# Fitting a minibinder to a SpoU-type RNA methyltransferase

The surface we are looking at belongs to a SpoU-type tRNA/rRNA methyltransferase domain. Here, strands carrying a tryptophan, an isoleucine and a phenylalanine lie beside a helix and loops rich in charged residues. An 81-residue helical minibinder covered this patch with its third and fourth helices.

Target sequence: MPHLYEEGDLPGLLADRPDPLILILDCIQDPHNLGACLRTADAAGCACVIMPKDKSCQVTETVVRVSCGGAHSVPLVRVTNLARAMERLKELGVWIVGTADETTQSLYDIDLKGPIAIVVGAEGEGMRRLTGELCDFQARIPMASSGRVPCLNVSVATGVSLFEAVRQRKAAKK

Starting binder: DEMTRAELERFVHDHPEIAELVARLAELARRAGDDAAERERRRVFREYRRLLADVWLRDRDLHRRFDRLVESGGLIAFLAQ

Here is the predicted structure of the unmutated complex.
């Protein structure tokens, strides 16, 4: 089973990273989604993944297996108070982008190359109200049409969001 | 890529409220250990971050250079003149 970090570990996890990419998961309860998000976070080079202890999936054998090693390689920070952890990130110089369908700001128009945390919430319901209020920006992933499906799967939204950050960071290095 | 003095003067002219919040944060930091000062610092910091997020969206280069200047103490030194 992987080591689980806590809020107090955040300064150390970020200390040698000038432009960390961080994933915050708000109210993710399906172990397959959590495992996929950890796999994706590892592949995107995230400094850590932060999630609350409550209203969240436990790190089970299923989560570890689905993560394909990501649960051991990317630090997973379990926090008792997500709002406080987000405020701590701000004090550490991190800027927080929340994904939300009801905003007009496109994720693709936000510069994601600095110290960035991306928040992904539960399917349909999105982030909890307080979580959304603590984001510095709220942005959406523009969809091609007003089709029948109201939202993306949470692991897909994670992949799109994290890999837009990866795309921007790789383009800047050319 | 550092802000020049002329650029800093223009930033302070265009965003006097941000400059005031930075000066206030520096003042409150000198009162470490005072619970009331720490509560005020957190409130001022939230307002500072809110205003600077707008700069991020409109001019990311300016945001990055300003943020680095604040981190280095250069803005505080300029304002103390």
């Amino acid at each position: 089973m992987p080591h689980l970090y806590e809020e107090g570990d955040l300064p150390g996890l970020l200390a040698d990273r000038p432009d960390p990419l961080i994933l915050i998961l708000d109210c993710i309860q399906d172990p397959h989604n959590l495992g996929a998000c950890l796999r994706t976070a590892d592949a995107a080079g995230c400094a850590c993944v932060i999630m609350p202890k409550d209203k969240s999936c436990q790190v089970t054998e299923t989560v570890v297996r689905v993560s394909c090693g990501g649960a051991h390689s990317v630090p997973l920070v379990r926090v008792t108070n997500l709002a406080r952890a987000m405020e701590r990130l701000k004090e550490l110089g991190v800027w927080i982008v929340g994904t939300a369908d009801e905003t007009t700001q496109s994720l693709y128009d936000i510069d994601l190359k600095g110290p960035i945390a991306i928040v992904v919430g539960a399917e349909g319901e999105g982030m909890r109200r307080l979580t959304g209020e603590l984001c510095d920006f709220q942005a959406r992933i523009p969809m091609a049409s007003s089709g029948r499906v109201p939202c993306l799967n949470v692991s897909v939204a994670t992949g799109v969001s994290l890999f837009e950050a990866v795309r921007q960071r790789k383009a800047a290095k050319k | 890529d550092e802000m020049t003095r002329a650029e800093l003067e223009r930033f302070v002219h265009d965003h006097p409220e941000i400059a005031e919040l930075v000066a206030r944060l520096a003042e409150l930091a000198r009162r470490a250990g005072d619970d009331a000062a720490e509560r005020e610092r957190r409130r001022v910091f939230r307002e500072y971050r809110r205003l600077l997020a707008d700069v991020w969206l409109r001019d990311r280069d300016l945001h990055r250079r300003f943020d680095r200047l604040v981190e280095s103490g250069g803005l505080i030194a300029f304002l103390a003149q």

Every structure and outcome here was predicted by a model, and none was tested experimentally. Each round made replacements in the best binder so far, which I will call the reference.

## Helix 3 and the aromatic patch

Round 1 tried A19->R + W56->D. Binder A19 had no lasting target contact, while W56 lay against target W95, I116 and F137 and hydrogen-bonded to the D111 backbone. By the model, the variant was far less likely to bind, and it could not be placed reliably. Swapping a large ring for a charge beside hydrophobic residues probably hurt, though neither replacement was tested alone.

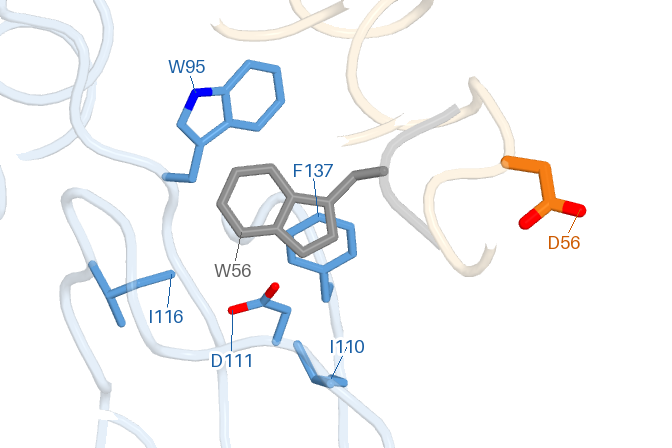
W56->D laid onto the earlier pose near target W95, I116 and F137, with the old side chain gray, the new one orange and target residues blue. Throughout, dashed lines are the polar contacts of just the one model drawn; the text counts only contacts that most of the models share.

Round 2, R41->Q + F45->Y, changed an arginine paired with target E91 and a ring resting on K90 and E91. The predicted effect was negative. Q41 made no steady contact, and Y45 traded packing for a hydrogen bond to the target's K90 backbone. Either loss might have loosened this edge.

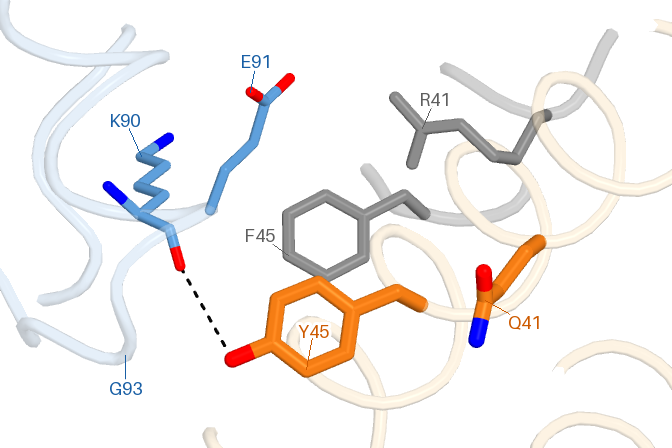
R41->Q + F45->Y beside target K90, E91 and G93.

In round 3, R46->H + A53->Y replaced a salt-bridge partner of target E87 and an alanine touching F137. Binding became far less likely, by the model. No trustworthy pose emerged, so contacts could not apportion the blame.

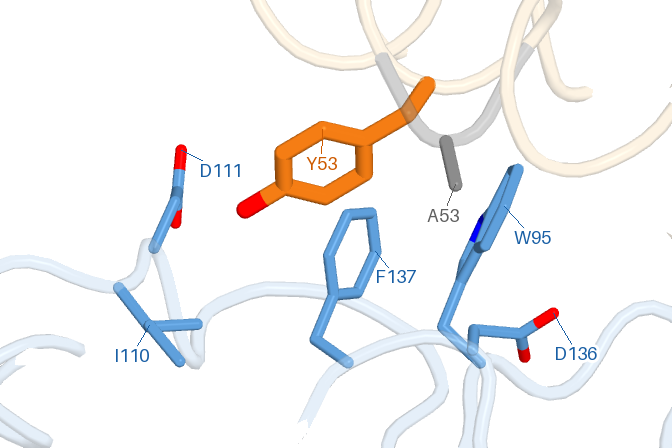
A53->Y near target W95, D136 and F137.

Round 4 changed only that alanine beside target F137, with A53->F. The predicted effect was strongly negative, again without a reliable pose. A rigid ring probably did not fit here, which could also explain the tyrosine result.

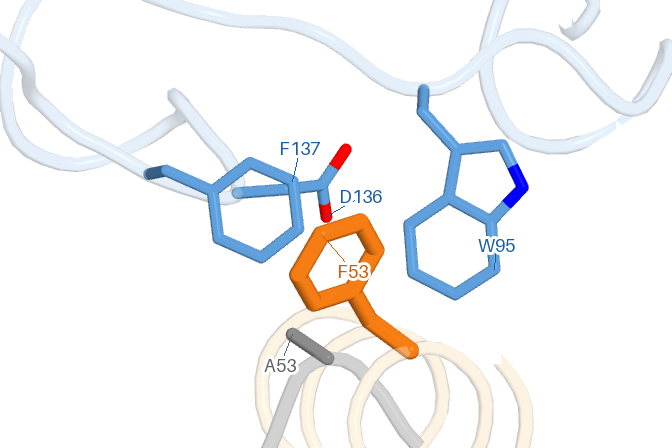
A53->F with target W95, D136 and F137.

Round 5 combined A53->I, at the same F137 contact, with E71->N, where the glutamate had no steady partner. The model made this design more likely to bind, and it became the reference. I53 reached target D136 as well as F137, N71 grazed G93 and P115, and binder D67 gained a hydrogen bond to target W95, although binder R46 lost its salt bridge. Fuller packing may have helped, but the credit could not be divided.

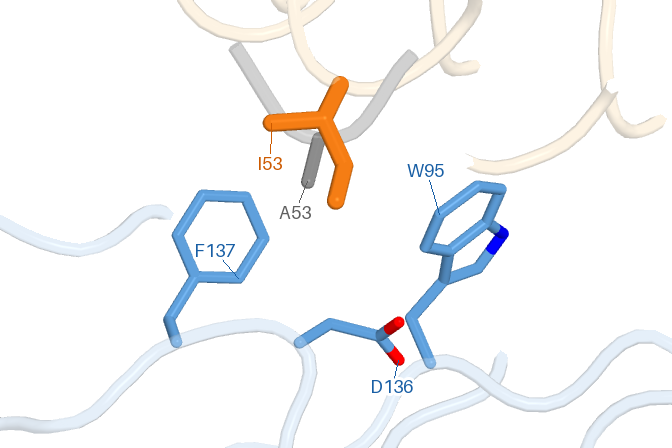
A53->I beside target W95, D136 and F137.

## Around the target's W95 and F137

Round 6 brought us to helix 4 with H63->I, replacing a histidine that leaned on target W95. The predicted effect was large and negative. I63 still touched W95, but binder R60 and R64 lost their salt bridges to target D111. Perhaps the branched side chain seated the helix differently from the flat ring.

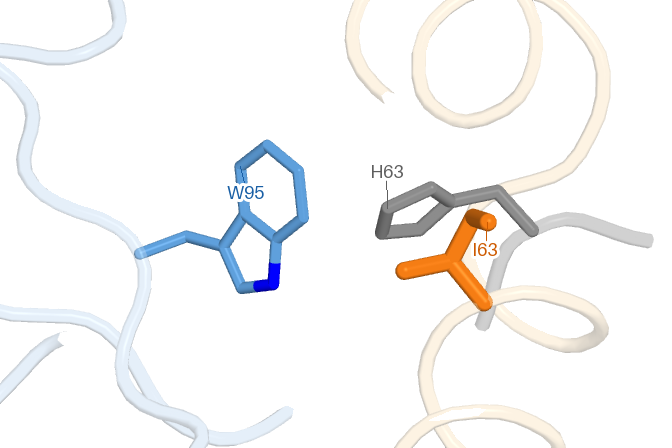
H63->I next to target W95.

In round 7, D67->N altered an aspartate that touched and hydrogen-bonded to target W95. The predicted effect was positive, and N67 was carried forward. It kept that bond and added one to the target's G93 backbone. An amide can donate a hydrogen bond where a carboxylate cannot, a plausible source of the gain.

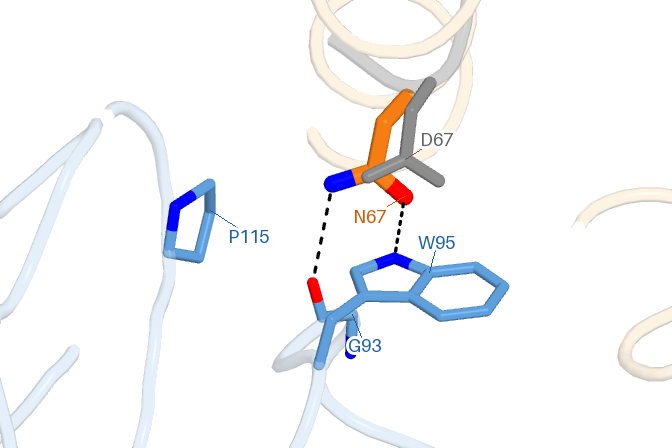
D67->N among target G93, W95 and P115.

Round 8, L52->F + H63->V, changed two residues in contact with target W95. This pair left the design far less likely to bind, by the model, with no dependable pose. Enlarging one neighbour while shrinking another may have spoiled the fit around the tryptophan.

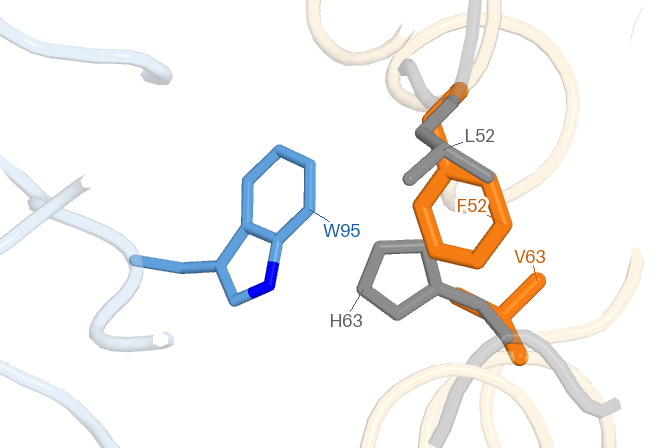
L52->F + H63->V around target W95.

Round 9 tested I53->K + L75->F. The isoleucine touched target D136 and F137, while the leucine had no regular contact. By the model, binding grew more likely, and both replacements entered the reference. K53 lay along target W95 and F137 and hydrogen-bonded to the D136 backbone. Lysine's flexible carbon chain and polar tip seemed to suit this site, although F75, still without a partner, could have contributed indirectly.

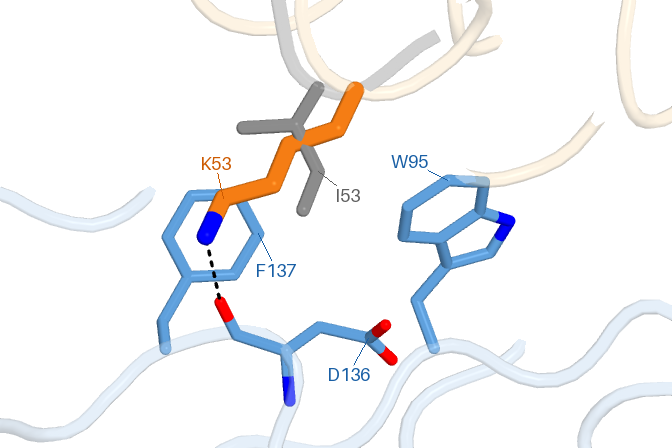
I53->K with target W95, D136 and F137.

With L57->W, round 10 enlarged a residue that only brushed target F137. The predicted effect was sharply negative. W57 settled against target Q105 and F137, but binder W56 lost its packing with W95 and I116. The new ring apparently gained its contacts at its neighbour's expense.

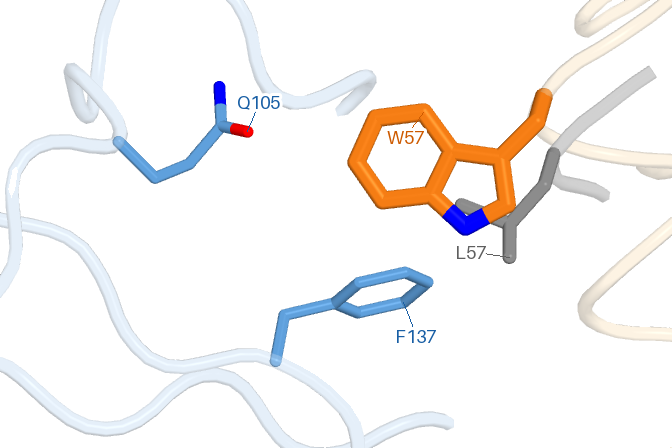
L57->W near target Q105 and F137.

## The polar rim

Round 11 made R49->I + R68->K. R49 had lain against target K90 and W95, bonded to the V94 backbone and paired with D136, while R68 paired with target D19. The model judged binding far less likely and found no convincing pose. Isoleucine cannot supply arginine's polar interactions, a likely cost, though the lysine's share remained unknown.

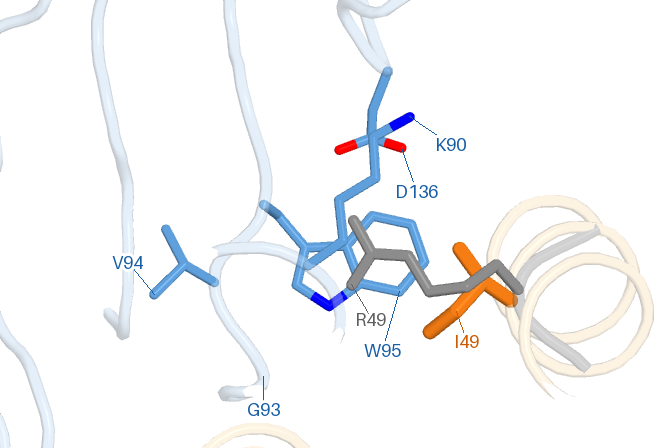
R49->I laid onto the earlier pose, with target K90, V94, W95 and D136.

In round 12, K53->R + N71->Q lengthened the residue contacting target W95, F137 and D136, and another bonded to the G93 backbone. The predicted effect was about neutral, so the reference stayed. R53 reproduced the lysine's contacts, and Q71 bonded instead to the backbone of target E91 and L92. These looked like even exchanges.

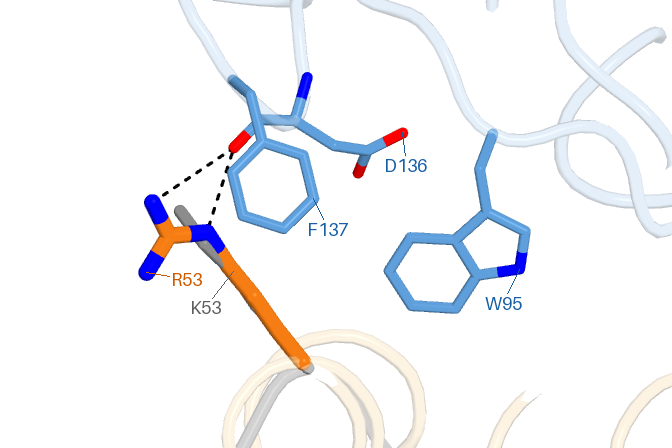
K53->R beside target W95, D136 and F137.

Round 13, F45->L + L57->A, trimmed the ring on target K90 and E91 and the leucine skimming F137. The result was less likely to bind, by the model. L45 retained only E91, and A57 had no consistent contact, so reduced packing was a reasonable explanation.

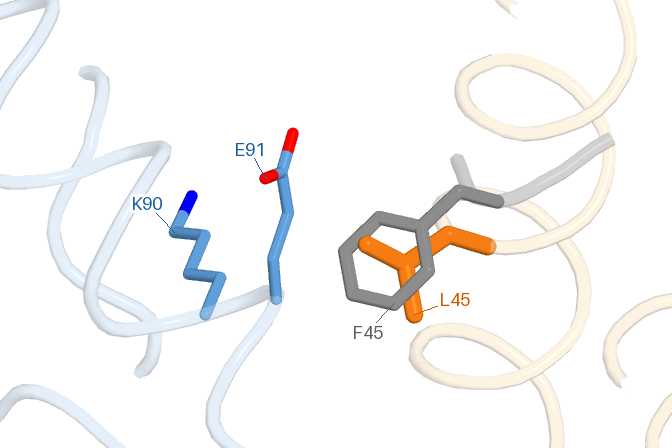
F45->L next to target K90 and E91.

Round 14 introduced L52->I + R60->K. L52 touched target W95, while R60 formed a salt bridge with D111 and bonded to the D111 and K113 backbone. A strongly negative effect was predicted. I52 still met W95 and K60 kept the salt bridge, but the backbone bonds vanished, as did binder R64's bridge to D111. Either replacement might have shifted the interface.

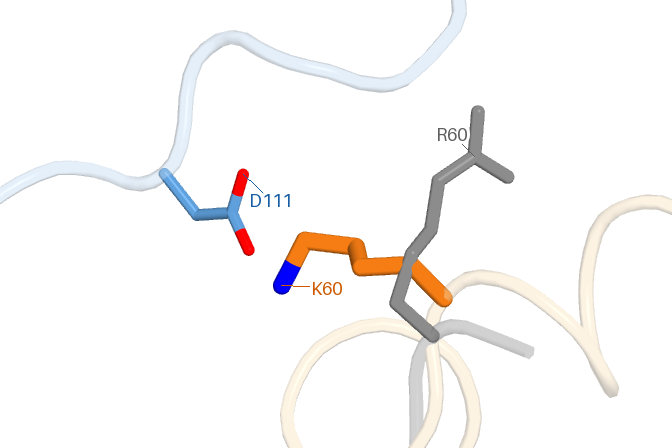
R60->K near target D111, with the old binder laid onto the new pose.

Round 15 changed the same arginine at the target's D111 loop on its own, with R60->S. By the model, binding was about as likely as before, and the reference was kept. S60 touched and hydrogen-bonded to D111. Arginine thus seemed dispensable, which cast suspicion on L52->I in the previous round without clearing lysine.

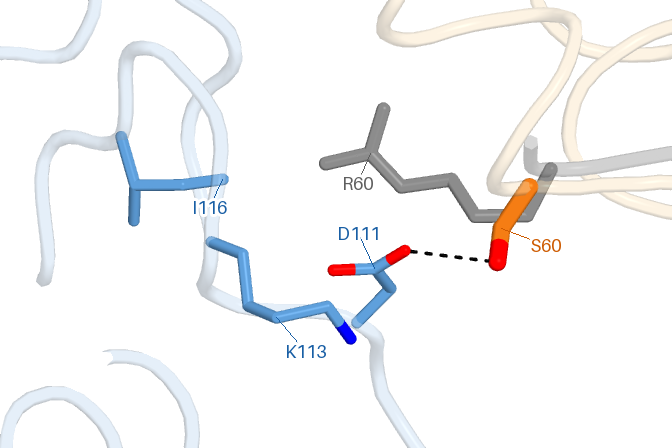
R60->S with target D111, K113 and I116.

Round 16 applied F45->Y + N71->S to the ring on target K90 and E91 and the amide bonded to G93. The predicted effect was heavily negative. Y45 kept its packing and added a bond to the K90 backbone, but S71 only grazed target L92 and G93, and binder R64 lost its bridge to D111. The missing amide bond may have mattered, though tyrosine had also featured in an earlier setback.

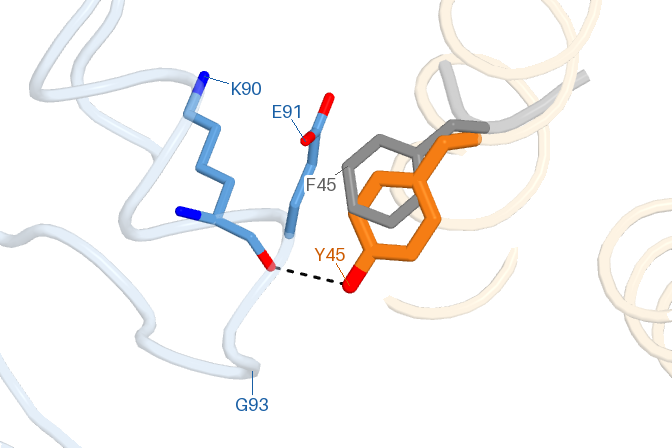
F45->Y beside target K90, E91 and G93.

## The whole interface

The best design came from round 9 and differed from the start by A53->K + D67->N + E71->N + L75->F. By the model, it was far more likely to bind than the starting binder, with a confidently predicted interface.

Final binder: DEMTRAELERFVHDHPEIAELVARLAELARRAGDDAAERERRRVFREYRRLLKDVWLRDRDLHRRFNRLVNSGGFIAFLAQ

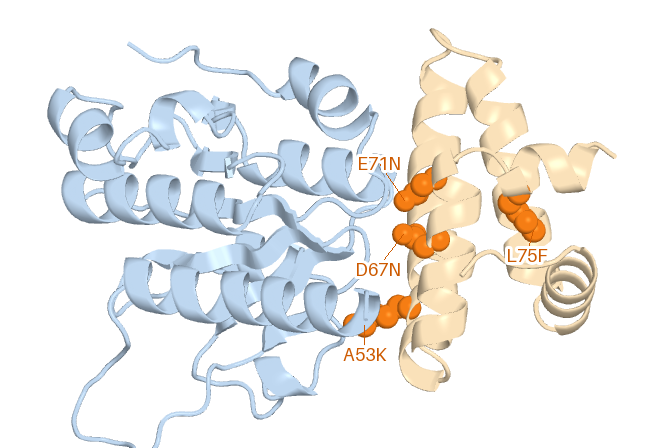
The final complex, with the target pale blue, the binder pale orange and side chains that differ from the start as orange spheres.

So what did this target want? The predictions favored a close fit around its W95 and F137, built from binder L52, W56 and H63, with a long, flexible lysine or arginine at 53. Around that core, they favored binder R49 reaching target D136, R41 and F45 against the target helix, and amides at 67 and 71 to bond with exposed backbone. Binder position 60 accepted serine as well as arginine.

The predictions argued against an aromatic ring at binder position 53, tryptophan at 57 and isoleucine at 63. With less certainty, because those replacements came in pairs, they also discouraged giving up the binder's F45, R49, L52 or W56.